The target is a YCII-related domain-containing protein from Chitinophaga.

Target sequence: MKHLLIALLLFAGTAKNTQHMKAFVVLVKVPLTYTTEQAKAVNPQWEKAIADWKASGHYITSFAYPGESKVIAQQAETKNPAHPEDSNVTTQQATIENLKQVSSILLRAENIDEATILAQSCPILKYGGSVEIREIPKGEPAIFPPLQ

Starting minibinder sequence: EPFLTREQMAEQYRQEREVIQYFKNLVAEAESDGDEEALAELKEDLAHFQEIFRSFLRYVEAVQ

Here is the predicted structure of the unmutated complex.
């Protein structure tokens, strides 16, 4: 049974896998108050999200940003607990300026609605983070190799 | 305390360069096609990943 299914799935799977997928950038941001300890606490959830994206064929690559320049880890440790003024909600525009980018993810999906559903697996969304999903114009995800 | 090991830093360096080249190729394609809307979006994406790469290089310098 399994050897027959493998042969049939190869031919049928090839037909499904030739659907025109598109490539997307997912920009992952978190509040400036987000600590290294909080980031470590969600690592298992990140590992699960990435494993799920790989298993479903949606994952291209992702980058985690340990920090900007030689002080980014320093900013995460010293700025977050010492900046109650930056955590204030005095203006809505300060909320945008109070986010830091911690990851960029490249995904393949049929459309932006599917990419958006996939991006909801990002664990930082539960911790006040945000994701921005953008289609890559002229992107050819079948040509863009996995960057393992 | 480094966030990445030496091996992880070397791999991310290679991957980030490949992503930058991917976007450079798409910019060149959009230029050749005269697709001004795609070109503007792709230039923004390229600039983003170039800034990511600069930030990554600053991290590598800081932890060595």

The structures and binding effects described here, however plausible, are computed rather than measured.

## Mutant 1: position 55

There is reason to expect that S to D at position 55 makes binding neither stronger nor weaker. The binder's serine only grazes target E68, and aspartate, which shares that residue's negative charge, finds no stable partner. Binder R58 also loses its salt bridge to E68. The starting sequence remains the working design.

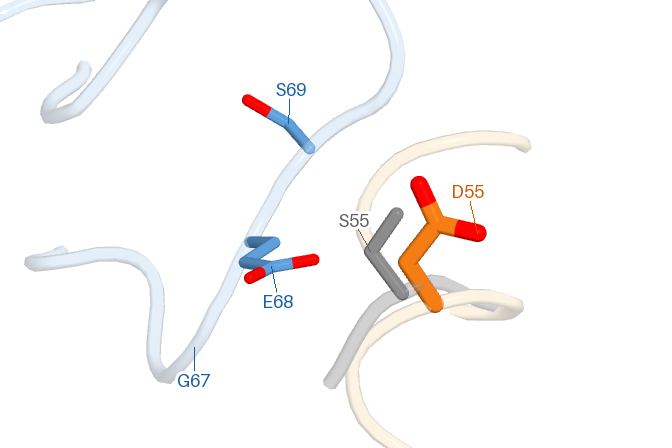
S to D at position 55 beside target G67, E68 and S69, with the old side chain gray, the new one orange and target residues blue. Each close-up shows one of several predicted models, with close polar atoms joined by dashes; a bond that most other predictions lack is treated as absent in the text.

## Mutant 2: position 45

Introduced into the working design, D to L at position 45 produces a predicted gain in binding. The aspartate's salt bridge to target R134 gives way to light leucine contacts with V25 and R134, while binder E41 now pairs with the arginine. A nonpolar side chain plausibly suits the neighborhood of V25 better, since burying a charge is costly. L45 is carried forward.

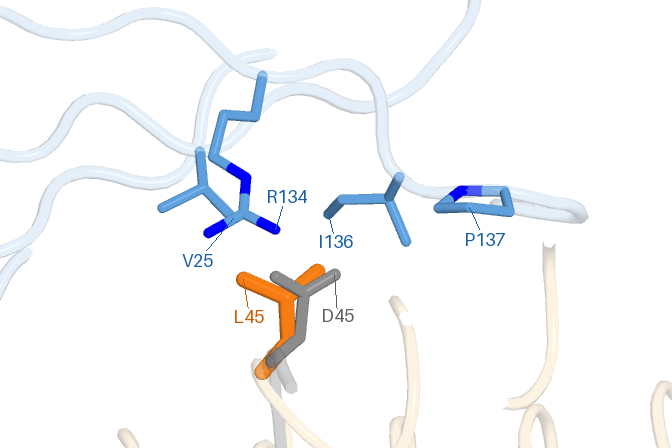
D to L at position 45, with target V25, R134, I136 and P137.

## Mutant 3: position 52

The binder bearing I to W at position 52 is predicted to hold the target about as well as the working design. Isoleucine rests against target Y65, whereas tryptophan also reaches F63, Q101, V102 and S103. Other binder residues gain contact with Y65, but hydrogen bonds from binder Q15 to target T61 and binder H48 to target S104 disappear, perhaps offsetting the broader packing. I52 stays.

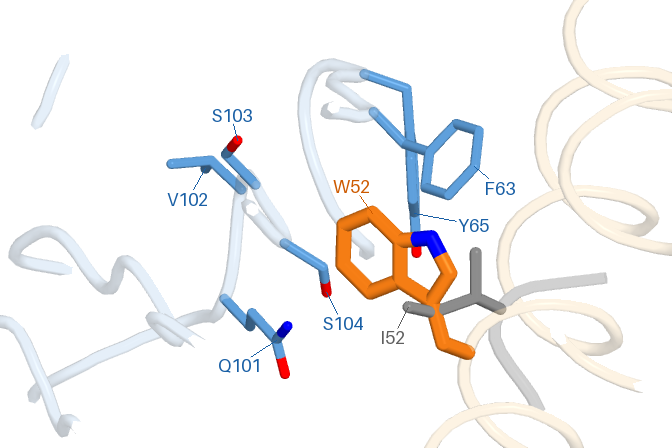
I to W at position 52, with target F63, Y65 and Q101 to S104.

## Mutant 4: position 41

The computed outcome of E to A at position 41 is no real change in binding. Alanine keeps the contact with target P137 but cannot form the salt bridge to R134. That bridge seems dispensable, possibly because binder E44 also pairs with the arginine. The mutation is not kept.

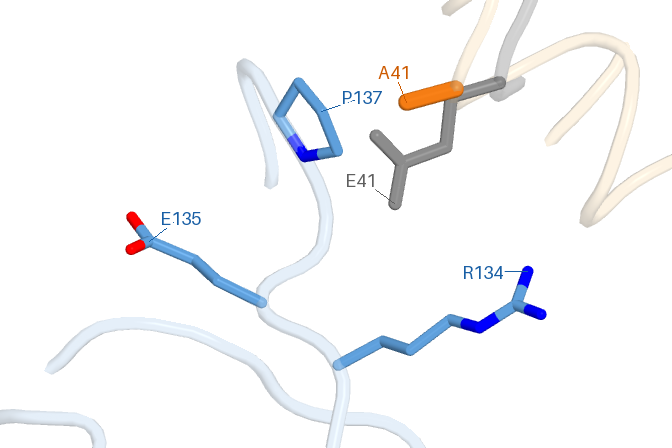
E to A at position 41, with target R134, E135 and P137.

## Mutant 5: positions 16 and 55

In terms of predicted binding, E to M at position 16 with S to Q at position 55 is an improvement over the working design. Methionine lies against target F63 as glutamate did, but offers the ring an uncharged, hydrophobic partner. Glutamine, longer than serine, contacts target E68 and hydrogen-bonds to its backbone, and binder R58 regains its bridge to E68. Either mutation could account for the gain, and both are carried forward.

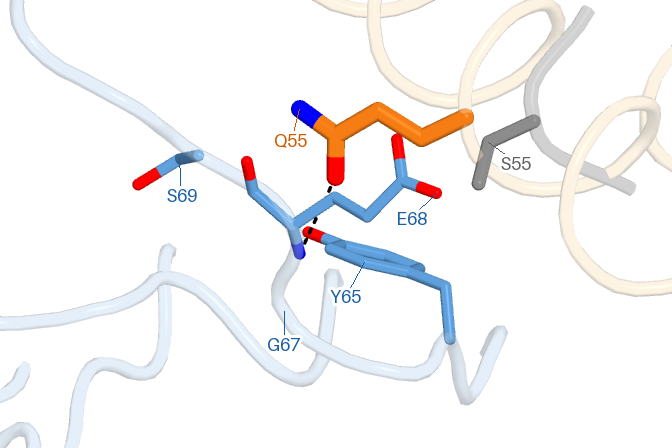
S to Q at position 55, with target Y65, G67, E68 and S69.

## Mutant 6: positions 12 and 44

Q to H at position 12 with E to A at position 44 is expected to leave binding much as it was. Glutamine lies against target F63 and hydrogen-bonds to the backbone of A64, while histidine merely brushes F63. Alanine gives up the salt bridge to target R134. New packing, including binder Q15 on target F144 and binder F49 on target L106, may compensate. Neither mutation is adopted.

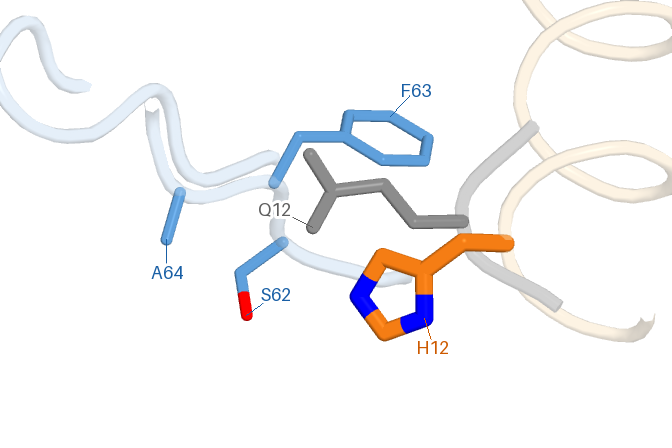
Q to H at position 12, with target S62, F63 and A64.

## Mutant 7: positions 3 and 16

Introduced together, F to M at position 3 and M to F at position 16 produce no net change in modelled binding. In the binder's N-terminal loop, F3 covers target A64, Y65 and P66, contacts that methionine does not retain. At position 16, phenylalanine keeps the contact with target F63. A loss at one site could mask a gain at the other, but the pair cannot establish this. The working design is unchanged.

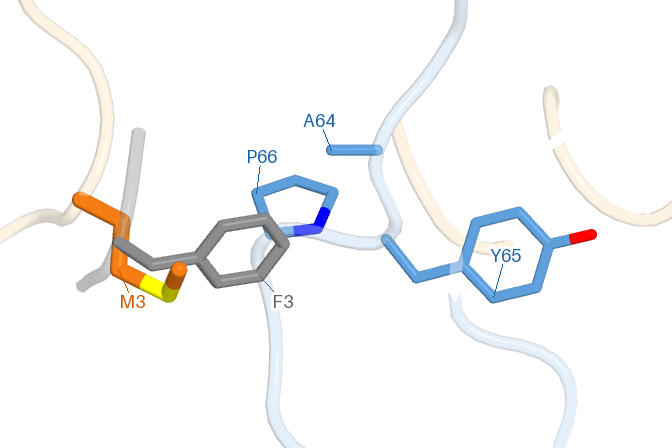
F to M at position 3, with target A64, Y65 and P66.

## Mutant 8: position 25

The binder bearing N to D at position 25 is predicted to bind as well as the working design. Neither side chain makes lasting contact with the target from this part of the first helix, which probably explains why the added charge matters little. N25 stays.

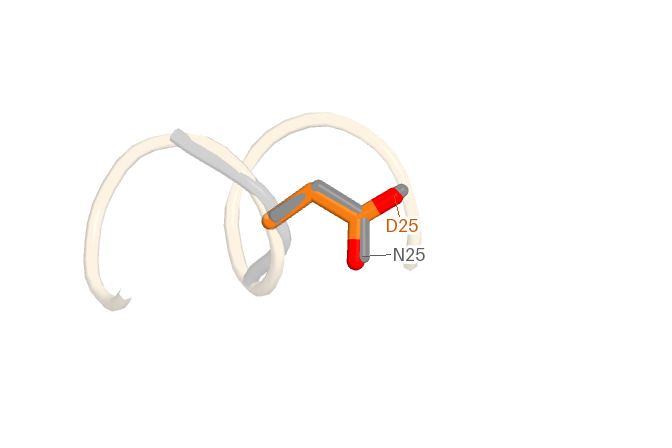
N to D at position 25, with no target residue close enough to be drawn.

## Mutant 9: positions 1 and 29

The expected outcome of E to T at position 1 with E to H at position 29 is no real change in binding. Threonine drops the terminal salt bridge to target K40, and histidine rests against target K138 as glutamate did. Neither acidic side chain appears essential, and neither mutation is kept.

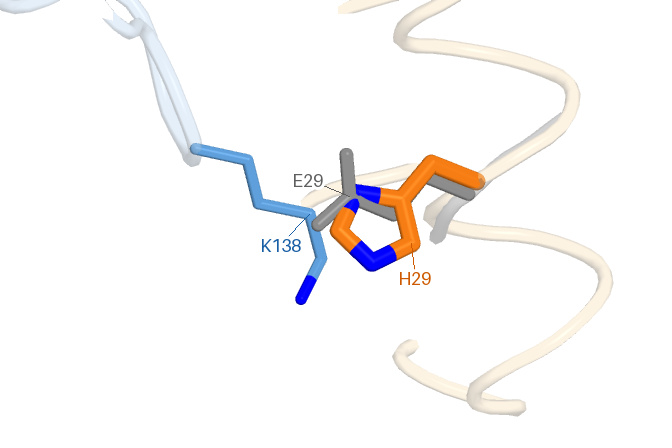
E to H at position 29, with target K138.

## Mutant 10: positions 16 and 33

For predicted binding, M to H at position 16 with D to Q at position 33 is neither a gain nor a loss. Histidine preserves the contact with target F63, and glutamine replaces the salt bridge to target K138 with a hydrogen bond. Binder Q12 loses its hold on target F63 and A64, while binder F49 gains target L106. Both mutated sites seem tolerant, at least in combination. The working design stands.

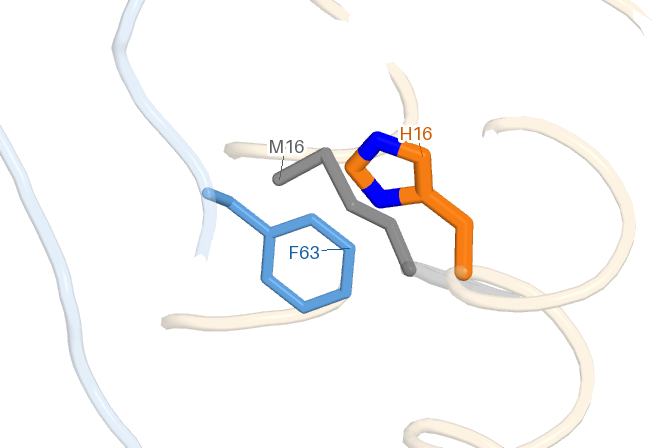
M to H at position 16, with target F63.

## Mutant 11: position 12

There is reason to expect that Q to L at position 12 makes binding weaker. Leucine still meets target F63 but has no polar group for the backbone of A64, and binder F3 slips off target A64 and Y65. The missing hydrogen bond is unlikely to be the whole reason, since mutants 6, 7 and 10 lack it too. A polar side chain may simply sit better beside this backbone. Q12 is retained.

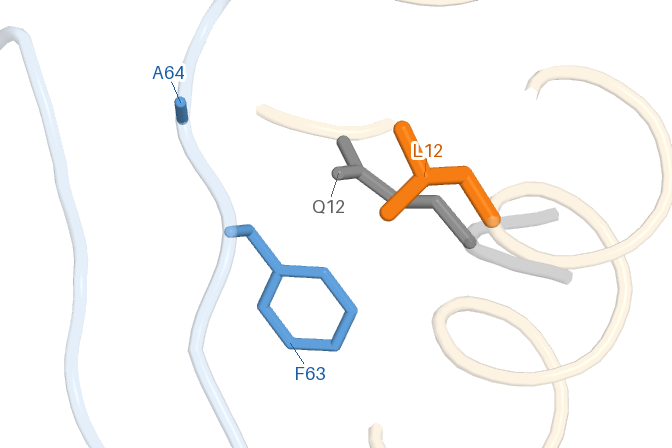
Q to L at position 12, with target F63 and A64.

## Mutant 12: position 3

Introduced into the working design, F to L at position 3 produces a predicted loss in binding. Of target A64, Y65 and P66, leucine reaches only the proline, and binder Q55 and R58 lose contacts with target E68. The broad aromatic ring probably covers this patch better, although methionine, with less contact still, was tolerated alongside a second mutation. F3 stays.

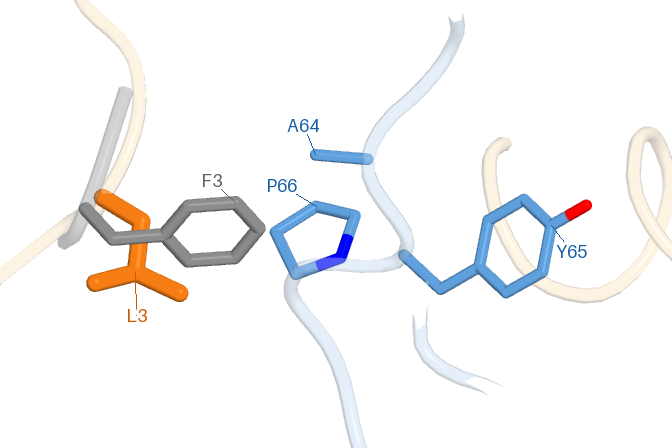
F to L at position 3, with target A64, Y65 and P66.

## Mutant 13: position 22

With Y to W at position 22, the binder is expected to stick to the target as well as the working design does. Tyrosine lies against target I136, I143 and F144 and hydrogen-bonds to the backbone of E140. Tryptophan keeps I136 and F144, exchanging the rest for A23 and G139. Either large aromatic seems to suit this hydrophobic patch, and Y22 remains.

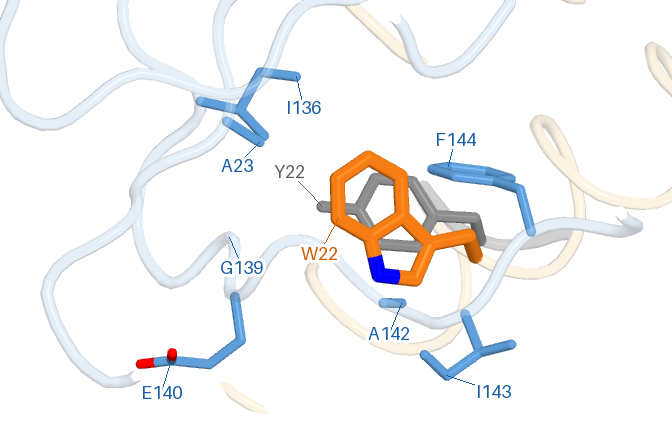
Y to W at position 22, with target residues including A23, I136, G139, E140, I143 and F144.

## Mutant 14: position 3

The modelled outcome of F to D at position 3 is a loss of binding. Small and charged, aspartate keeps none of the ring's contacts with target A64, Y65 and P66, and binder Q15 loses its hydrogen bond to target T61. As with leucine, the result suggests that phenylalanine's nonpolar surface is useful here. The mutation is discarded.

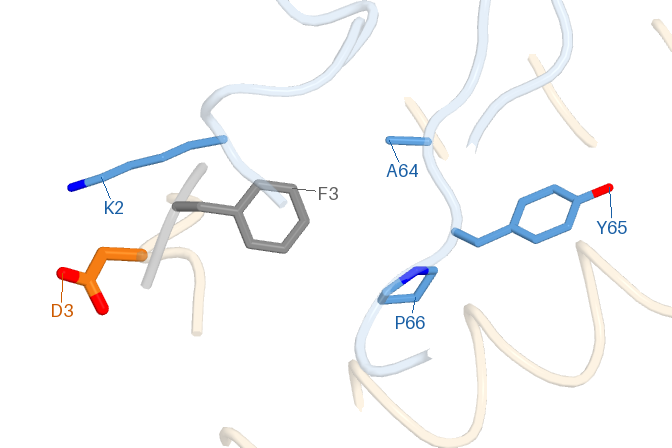
F to D at position 3, with target K2, A64, Y65 and P66.

## Mutant 15: position 49

In terms of predicted binding, F to V at position 49 is a step backward from the working design. From the second helix, phenylalanine reaches target V25, F63 and S104, all on strands. Valine is also hydrophobic but appears too short to reach them. Binder Q15 and H48 also lose contacts with target F63 and S104, respectively. F49 is retained.

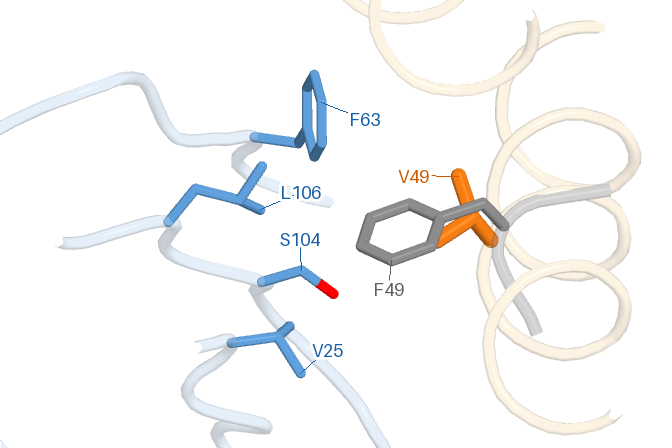
F to V at position 49, with target V25, F63, S104 and L106.

## Mutant 16: position 52

There is reason to expect that I to G at position 52 makes binding stronger. Isoleucine presses on target Y65, whereas glycine only skims Y65 and Q101. The N-terminal loop's contacts shift: binder F3 trades target A64 and Y65 for A39 and K40, and binder L4 meets target P66. Binder H48 loses its hydrogen bond to target S104.

The local contacts do not explain the gain. Removing the side chain may let the binder settle differently, but glycine generally destabilizes helices, and the much larger tryptophan was tolerated earlier. G52 is carried forward.

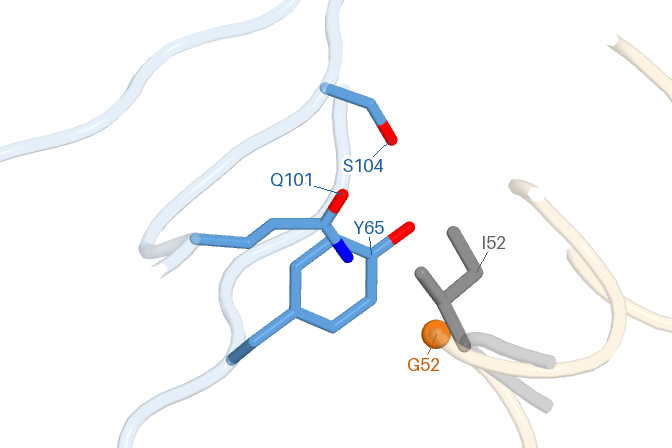
I to G at position 52, with target Y65, Q101 and S104.

## Mutant 17: position 42

Introduced into the working design, L to I at position 42 produces no net change in computed binding. Both isomers rest against target P137, suggesting that branching matters little here. Binder E41 loses its salt bridge to target R134, again without evident cost. L42 stays.

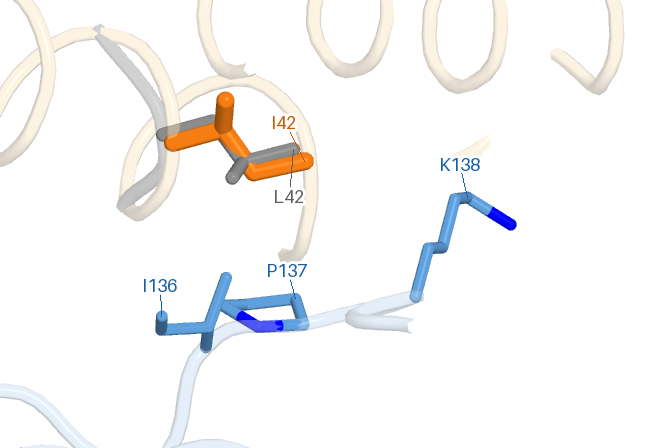
L to I at position 42, with target I136, P137 and K138.

## What the predictions favor

The best design is mutant 16, which combines E to M at position 16, D to L at position 45, I to G at position 52 and S to Q at position 55. Its modelled interface is of high confidence, and it is predicted to bind far better than the starting design.

Final sequence: EPFLTREQMAEQYRQMREVIQYFKNLVAEAESDGDEEALAELKELLAHFQEGFRQFLRYVEAVQ

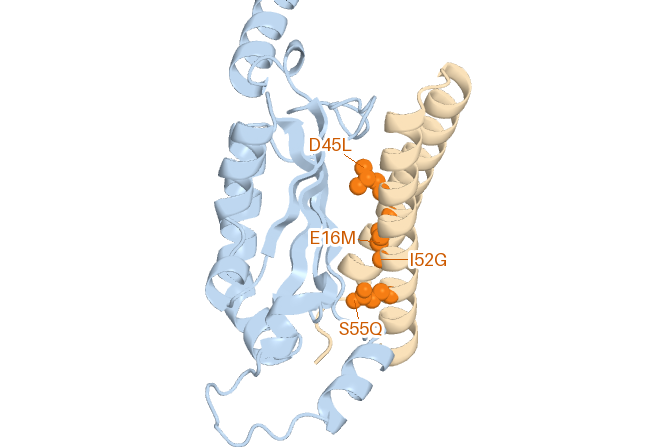
The whole final complex, with the target pale blue, the binder pale orange and the side chains that differ from the start as orange spheres.

The predictions favor hydrophobic coverage of the target's strands around V25, F63 and L106. Binder M16, V19, L45 and F49 supply it, with phenylalanine preferred to valine at 49 and leucine to aspartate at 45. At the flanks, they favor phenylalanine at binder position 3, near target P66, and accept tyrosine or tryptophan at 22, against target I136.

Glutamine suits binder positions 12 and 55, where it can bond to the target's backbone, at A64 and Q101 respectively in the final model. The benefit of Q55, however, cannot be separated from that of M16. Glycine is favored at 52, for reasons that remain uncertain. Binder acidic residues pair with target R134 and K138, but the individual salt bridges tested appear replaceable.

The mutations to avoid, on these predictions, are leucine or aspartate at binder position 3, leucine at 12 and valine at 49. Added bulk at 52 makes more contacts but brings no predicted benefit.